# Interface replacements in a nanobody against a bacteriocin immunity protein

The target was a bacteriocin immunity protein from Companilactobacillus.

Target sequence: MKYNQQQKMLKLLIEFQQNLLLNSNNETNQQIVELLNNGILKLSKEKCQGLAFDNLVHDLVQQISLKIANGNVSFNTETRKAWSTIVNMKKGPSDNSLAYTLLNLFHR

Starting nanobody, numbered sequentially rather than by an antibody scheme: EVQLLESGGGEVQPGGSLRLSCAASGFTFSDYFMSWYRQAPGKQREWVSTILDDGITAYAESVKGRFTISRDNAKNTLYLQMSSLRAEDTAVYYCAKYVIYTRGGRSRVKFYWGQGTLVTVKP

Structure prediction before any mutation:
């Protein structure tokens, strides 16, 4: 992932966290906020680039996807849009089919 | 005790500009992410912009390209430069910080808010 794409991803993660913070009375949402806070701190380090960056994003997205799958999340429209953008940007739709499927099932 | 005091709000014409300031005290300002939020009459409070402790910035889609967040760590002051203002930007603007802590094995979020400063964009 190029530096400009890495900066775009980092800003999307911040956007997702900030929208989620406004609805933080849900325990699973609070766990996701903590994962995001720790992840953003690591990803913002100047030496975190290239494969190290991509691996951290992959791990972070996977952990959040598991929280969504195993917990009762509460996402508003802006939070859902930010998450969908992050998932689509990481890789093609096939890489994220579980996260998409679970998010769609819980928003009916 | 954390204190945040916003200033710089007022009335402007569409297309106009304003600069908001937030004076912070009671914590090590340079160690924290700082944010602006806003609340229009009859609406829920919404995120506007965040600046990280290292200066990385992020913006809500509705304000990208029009608003610029900045900080002066020597003055413990957060700024929001607003330009190309529109009627839908009319709101009370709040300076905010938050902390995440664990209590009894559960993650908790605590917000600290300022009193807000009113921005009115005239029709």
């Amino acid at each position: 992932m190029k530096y400009n794409q890495q900066q775009k991803m980092l800003k999307l993660l911040i956007e997702f966290q900030q929208n989620l913070l406004l609805n933080s009375n849900n325990e699973t949402n609070q766990q996701i906020v903590e994962l995001l806070n720790n992840g953003i701190l690591k990803l913002s380090k100047e030496k975190c680039q290239g494969l190290a960056f991509d691996n951290l994003v992959h791990d972070l997205v996977q952990q959040i996807s598991l929280k969504i799958a195993n917990g009762n999340v509460s996402f508003n429209t802006e939070t859902r849009k930010a998450w969908s953008t992050i998932v689509n940007m990481k890789k093609g739709p096939s890489d994220n089919s579980l996260a998409y499927t679970l998010l769609n099932l819980f928003h009916r | 005790e954390v204190q945040l005091l916003e200033s710089g709000g007022g009335e402007v014409q569409p297309g106009g500009s304003l600069r908001l300031s937030c004076a912070a005290s009671g914590f090590t300002f340079s160690d924290y992410f700082m944010s602006w939020y806003r609340q229009a009459p009859g609406k829920q409070r919404e995120w506007v912009s965040t600046i990280l402790d290292d200066g990385i910035t992020a913006y809500a889609e509705s304000v990208k390209g029009r608003f610029t967040i900045s900080r002066d760590n020597a003055k413990n002051t957060l700024y929001l430069q607003m330009s190309s203002l529109r009627a839908e930007d009319t709101a009370v603007y709040y300076c905010a910080k938050y902390v995440i802590y664990t209590r009894g094995g559960r993650s908790r979020v605590k917000f600290y808010w300022g009193q807000g400063t009113l921005v009115t964009v005239k029709p």

All structures and binding effects described here were computed, not measured, and would need experiments to confirm them.

## Variant 1: I56D/Y98L/S107T

My read on I56D/Y98L/S107T was a large loss in predicted affinity. In the starting design, binder I56 lay against target L10 and S44, binder Y98 hydrogen-bonded to target Q17 and Q18, and binder S107 hydrogen-bonded to target E34. The variant could not be placed reliably, so its contacts were unknown. Putting a charge beside a leucine and removing an aromatic ring were both plausible costs. The starting design remained the baseline.

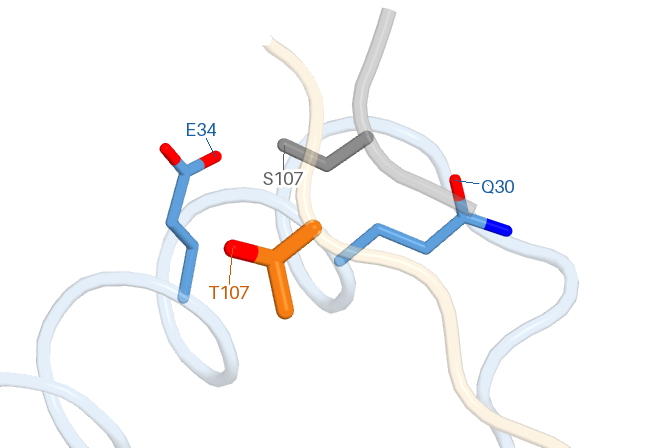
Binder S107T near target Q30 and E34, with the old side chain in gray, the new one in orange and target residues in blue. In every panel, a dashed line is a polar contact in that particular model; some don't hold up in repeat predictions, and the text doesn't count them.

## Variant 2: F33W/Y98F/R108G

For F33W/Y98F/R108G, the model expected binding to rise. The larger ring of binder W33, in CDR1, kept the contacts with target I40 and L41 and also reached N37. In CDR3, F98 stayed against target L21 but, lacking the hydroxyl, gave up the hydrogen bonds to Q17 and Q18.

R108G removed a salt bridge to target E27 and a hydrogen bond to Q30, and binder R106 also stopped resting on E27. The broader aromatic surface may have outweighed these losses, although no replacement was tested alone. All three entered the baseline.

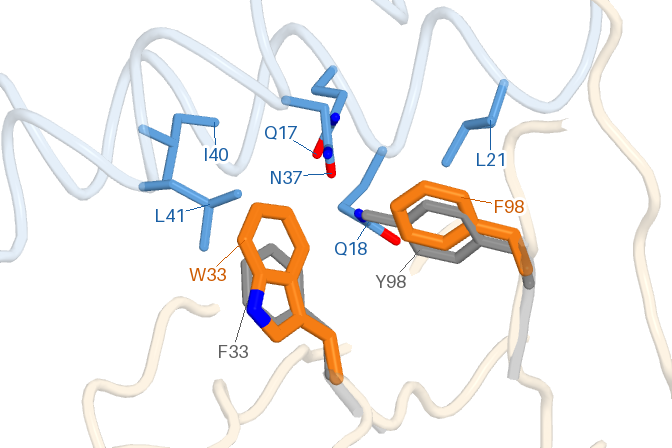
Binder F33W and Y98F with target Q17, Q18, L21, N37, I40 and L41.

## Variant 3: D54G/A58L/V109I

In the D54G/A58L/V109I variant, the predicted interaction was greatly weakened, and no dependable complex emerged. In the baseline, binder D54 only grazed target S44, binder A58 sat against target K11 and I14, and binder V109 touched target L21. Leucine may have been too bulky for a spot where a methyl group met the target helix, but the other replacements could also have contributed. The baseline was kept.

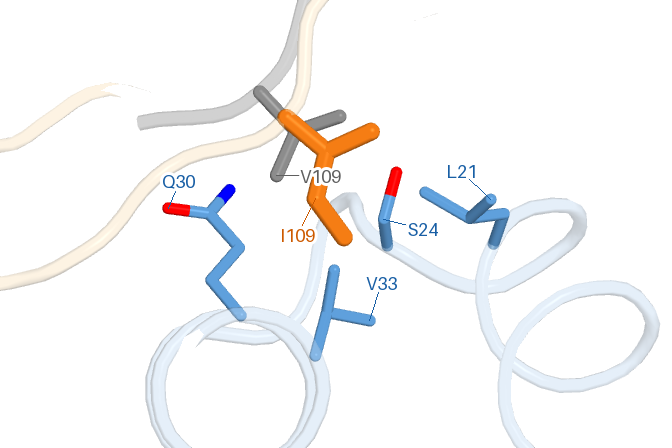
Binder V109I, overlaid on the earlier design's pose, with target L21, S24, Q30 and V33.

## Variant 4: I100V/T102R

According to the structural model, I100V/T102R increased binding to the target. Binder T102 had made no consistent contact, whereas R102 lay along target E34 and formed a salt bridge with it. The shorter binder V100 let go of target V33 but retained E34 and N37.

Elsewhere, binder R45, S107 and V109 gained contacts with target L22, Q31 and Q30, respectively. Arginine's reach and positive charge suited the glutamate and offered the simplest explanation, though the valine may have helped the loop settle. This variant became the baseline.

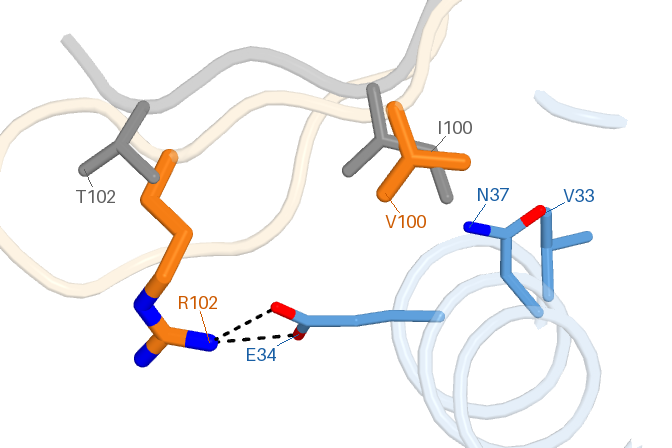
Binder I100V/T102R with target V33, E34 and N37.

## Variant 5: A58V/F98R

Versus the baseline, A58V/F98R was predicted to be a much weaker binder. Binder A58 had fitted against target K11 and I14, and the binder's F98 ring had covered target Q17 and L21. With no trustworthy structure for the variant, I could only infer that branched valine crowded the first site, or that charged arginine was a poor partner for the leucine at the second. Neither was retained.

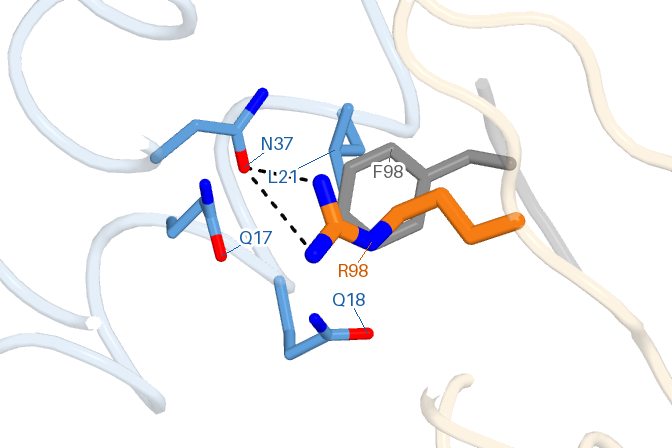
Binder F98R with target Q17, Q18, L21 and N37.

## Variant 6: F98Y/V109A

My read on F98Y/V109A was a loss in computed affinity. Binder V109 had nestled among target L21, S24, Q30 and V33, while alanine only brushed L21. Binder Y98 touched target L21 but lost the contact with Q17, and its original hydrogen bonds did not return. Binder S107 also slipped off target Q31. Underfilling the space around position 109 seemed the likeliest cost, and the baseline stood.

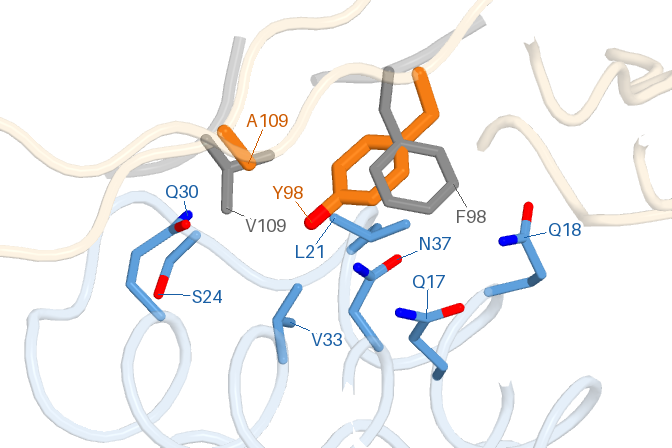
Binder F98Y/V109A with target Q17, Q18, L21, S24, Q30, V33 and N37.

## Variant 7: L52T/T57H/S107R

For L52T/T57H/S107R, binding was expected to fall. Binder R107 replaced serine's hydrogen bond and packing at target E34 with a salt bridge, while staying against Q30 and Q31. In CDR2, T52 kept little of leucine's contact with target I14, and position 57 remained marginal to target K11.

Binder W33 traded target N37 for I14, and binder R45 and I56 lost target L22 and S44, respectively. The added charge pair apparently could not make up for looser packing. The baseline was unchanged.

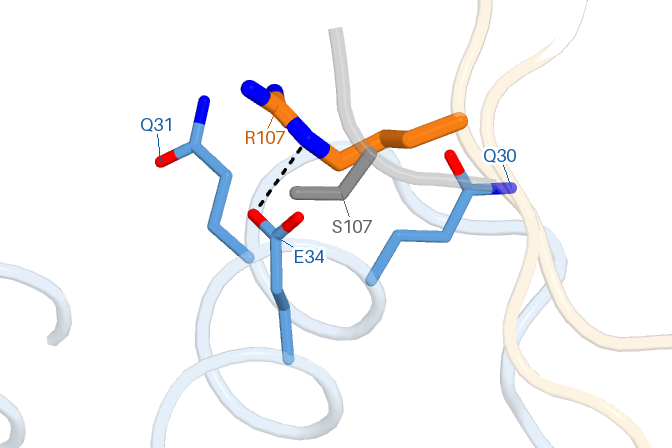
Binder S107R with target Q30, Q31 and E34.

## Variant 8: L52F/S107N

In the L52F/S107N variant, the modelled interaction was severely weakened, leaving the binding geometry uncertain. Binder L52 had rested on target I14, and binder S107 had fitted against target Q30, Q31 and E34, hydrogen-bonding to the last. A rigid phenyl ring may not have fitted the leucine's space, or asparagine may have disturbed the serine's polar contact. Both replacements were dropped.

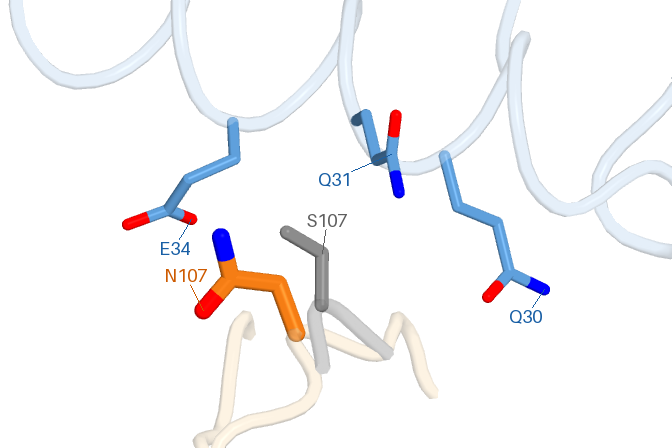
Binder S107N with target Q30, Q31 and E34.

## Variant 9: S35K/G108L

According to the model, S35K/G108L sharply decreased binding, and no convincing arrangement of the two proteins was found. Binder S35 had hydrogen-bonded to target Q18, which binder Y37, W47 and T50 also surrounded, so a long, charged lysine probably had little room. Binder G108 had scarcely reached target Q30, but leucine could have restricted the loop's backbone. The baseline stayed in place.

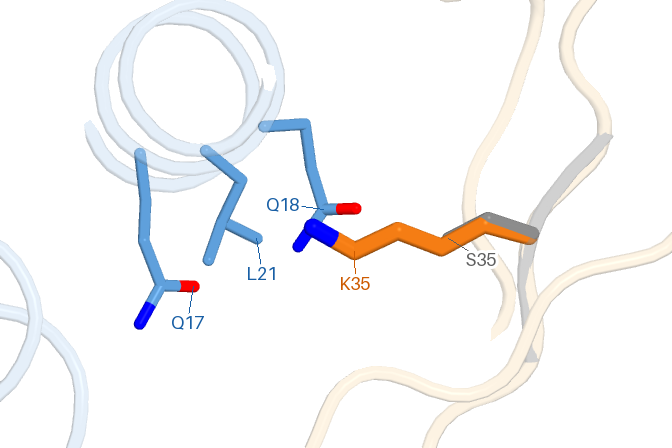
Binder S35K, superimposed on the earlier design's pose, with target Q17, Q18 and L21.

## Variant 10: W33F/L52T

Against the baseline, W33F/L52T was predicted to be the weaker binder. Binder F33 held target I40 and L41 but no longer reached N37, and binder T52 made only glancing contact with target I14. Binder I56 exchanged target S44 for K11, while binder R45 and V109 lost target L22 and S24, respectively.

As in variant 7, a poorer prediction accompanied thinner packing at binder positions 33 and 52. Both variants carried L52T, so the tryptophan's own contribution remained unresolved. Neither replacement was kept.

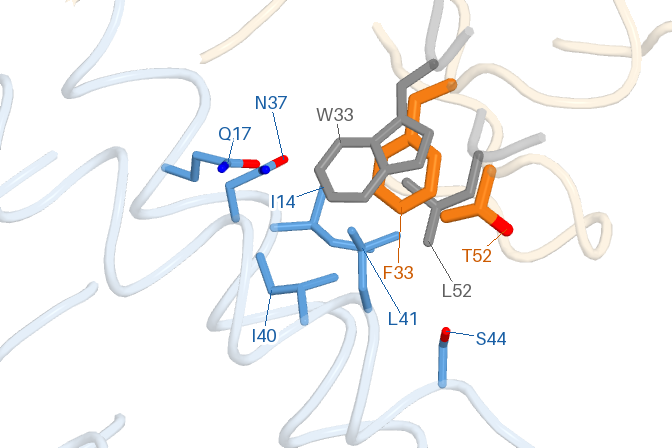
Binder W33F/L52T with target I14, Q17, N37, I40, L41 and S44.

## Variant 11: T50R/R106Y/V109T

I read T50R/R106Y/V109T as a large loss in predicted affinity. Binder T50 had touched target I14 and hydrogen-bonded to Q18, while binder R106 had only skimmed target E27. The variant gave no reliable contacts to compare. Arginine at 50 may have crowded target Q18, and threonine at 109 would have brought a hydroxyl toward nonpolar target L21 and V33. The baseline was retained.

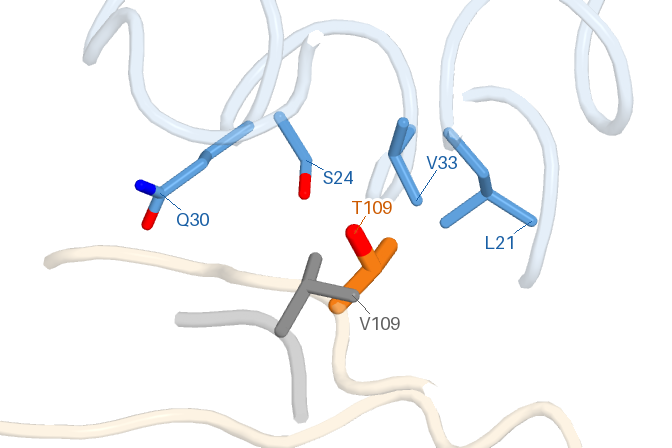
Binder V109T, overlaid on the earlier design's pose, with target L21, S24, Q30 and V33.

## Variant 12: S107G/G108Y/F111Y

For S107G/G108Y/F111Y, the model expected binding to fall steeply and could not settle on a complex. Glycine at 107 removed the side chain that had met target Q30, Q31 and E34. Tyrosine at 108 added bulk at a flexible point of CDR3, and tyrosine at 111 added a hydroxyl to the ring that had lain on target L21. Any of these might have unsettled the loop, and none was carried forward.

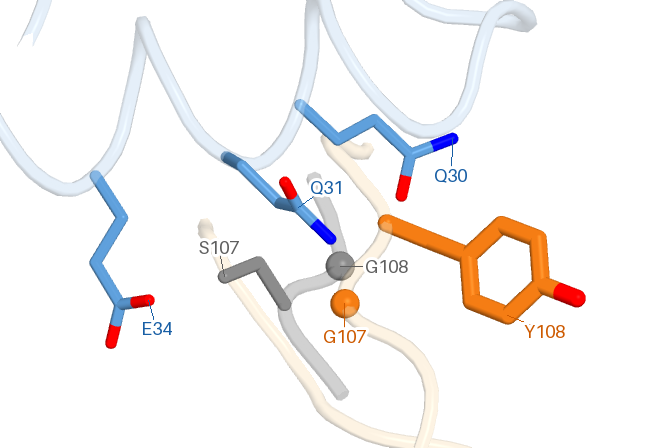
Binder S107G and G108Y, placed on the earlier design's pose, with target Q30, Q31 and E34.

## Variant 13: A58G/R102G

In the A58G/R102G variant, the computed interaction was much weaker, and the nanobody shifted on the target. Binder G58 lost target K11 and hardly reached I14, while binder G102 could not form the salt bridge with target E34. Binder R45 and V109 also came away from target L22 and Q30, respectively. Stripping side chains from CDR2 and CDR3 together probably loosened two separate anchors. The baseline did not change.

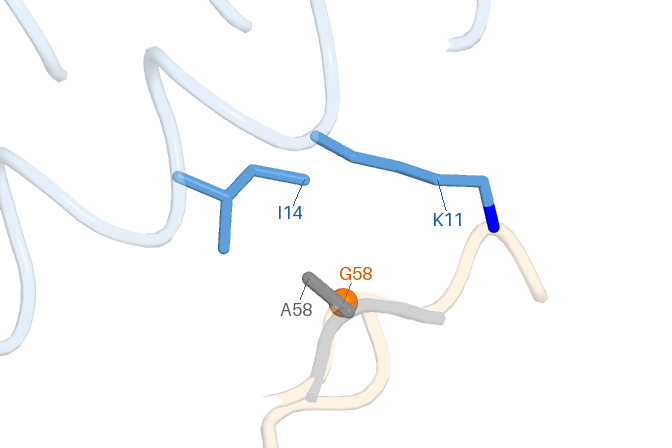
Binder A58G with target K11 and I14.

## Variant 14: D53T/F111L

According to the structural model, D53T/F111L increased binding. Binder position 53 had no persistent target contact before or after, and binder L111 rested on target L21 as phenylalanine had. The new feature was a hydrogen bond between the backbone of binder V109 and target Q30. The smaller leucine may have let CDR3 sit closer, but the contacts at the replaced positions did not themselves explain the gain. Both replacements joined the baseline.

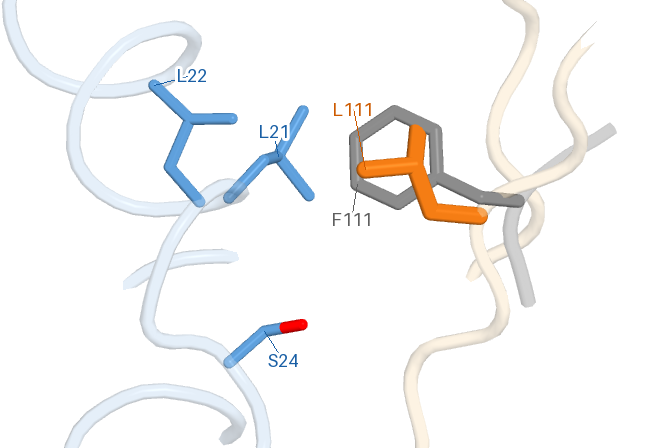
Binder F111L with target L21, L22 and S24.

## Variant 15: A58Q/F98N/L111W

Versus the new baseline, A58Q/F98N/L111W was predicted to bind far more weakly, with no well-defined bound structure. Glutamine was another larger residue where binder A58 had met target K11 and I14, and it fared like the leucine and valine variants. The binder's cover over target L21 also changed, becoming smaller and polar at 98 and much bulkier at 111. Crowding and lost nonpolar contact were both possible causes. The variant was set aside.

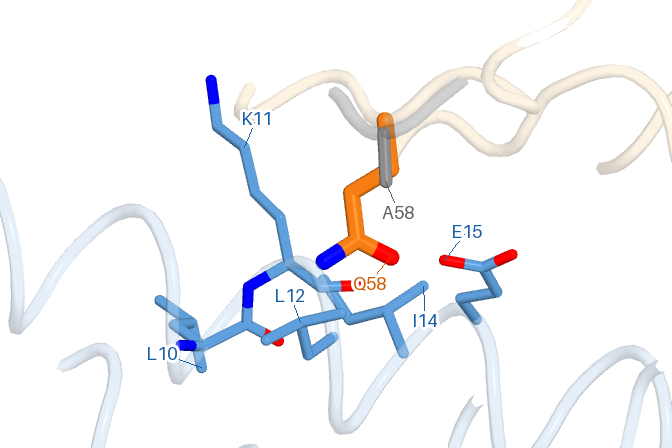
Binder A58Q, superimposed on the earlier design's pose, with target L10, K11, L12, I14 and E15.

## Variant 16: Y32H/S107I

My read on Y32H/S107I was no real difference in predicted affinity. Binder position 32 made no lasting target contact in either form. Binder I107 still lay against target E34 but lost the hydrogen bond to it and the contact with Q31. The backbone bond from binder V109 to target Q30 also disappeared, while binder F98 gained target N37. The serine's hydrogen bond therefore appeared dispensable in this setting. With no advantage, the variant did not replace the baseline.

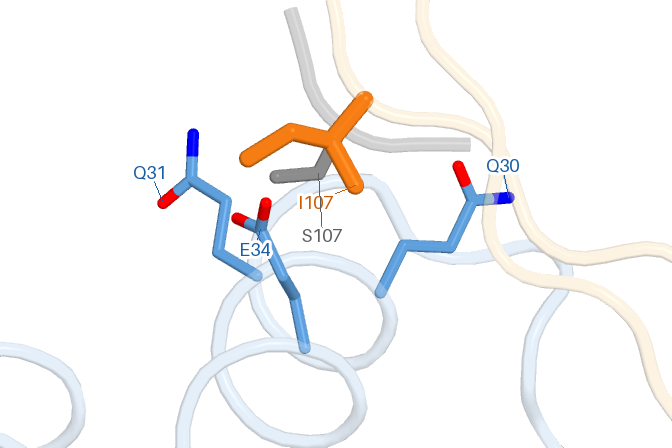
Binder S107I with target Q30, Q31 and E34.

## Variant 17: R102G/S107L

For R102G/S107L, the model expected binding to fall. Target E34 lost both its salt bridge with binder R102 and its hydrogen bond with binder S107, although L107 still touched it. Also gone were binder V100's contact with target N37, binder R106's salt bridge with target E27, and binder V109's backbone bond to target Q30. Since the similarly nonpolar isoleucine had been tolerated at 107, the missing arginine was the likelier cause. The baseline was kept.

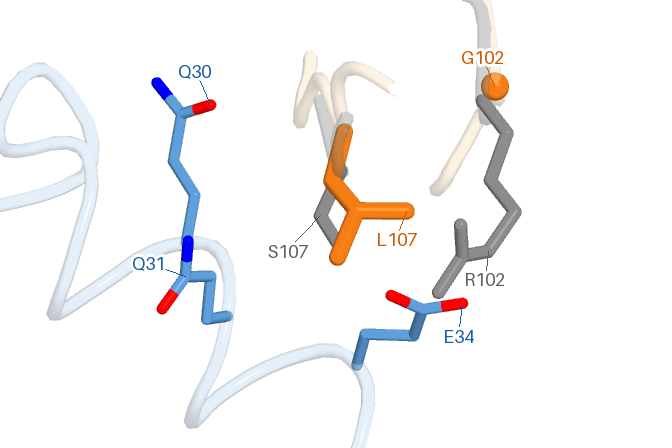
Binder R102G/S107L with target Q30, Q31 and E34.

## The resulting design

The best design overall was variant 14, which carried F33W/D53T/Y98F/I100V/T102R/R108G/F111L. It was predicted to bind far better than the starting nanobody, and its interface was modelled with confidence.

Final sequence: EVQLLESGGGEVQPGGSLRLSCAASGFTFSDYWMSWYRQAPGKQREWVSTILTDGITAYAESVKGRFTISRDNAKNTLYLQMSSLRAEDTAVYYCAKFVVYRRGGRSGVKLYWGQGTLVTVKP

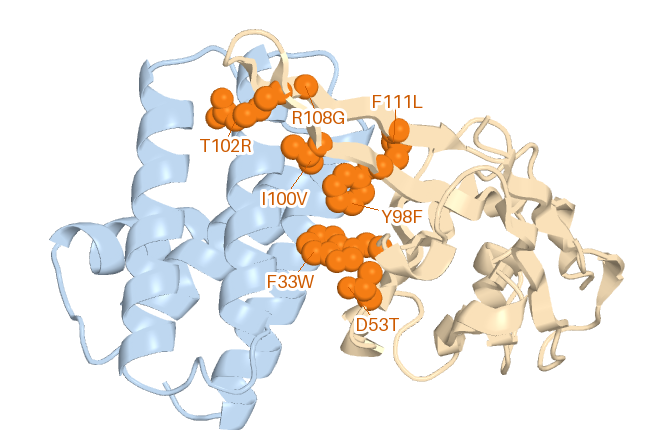
The whole final complex, with the target in pale blue, the binder in pale orange and side chains that differ from the start as orange spheres.

## What the predictions favored

Around target K11, I14 and Q18, the predictions favored a close fit. Binder S35, Y37 and T50 hydrogen-bonded to Q18, with binder W47 alongside, while binder L52 and A58 met I14 and binder I56 covered target L10 and S44. Around target L21, they favored the nonpolar binder residues F98 and L111, with V109 filling the neighboring space by target S24, Q30 and V33. The best design also placed a broad aromatic, W33, over target N37, I40 and L41, and a long positive side chain, R102, at target E34. Binder position 107 accepted either serine or isoleucine.

The predictions disfavored variants with long charged residues at binder 35, 50 or 98, aspartate at 56, anything tried in place of alanine at 58, threonine or phenylalanine at 52, a smaller or polar residue at 109, or glycine at 102. Because every variant combined replacements, each of these single-position preferences remained an inference.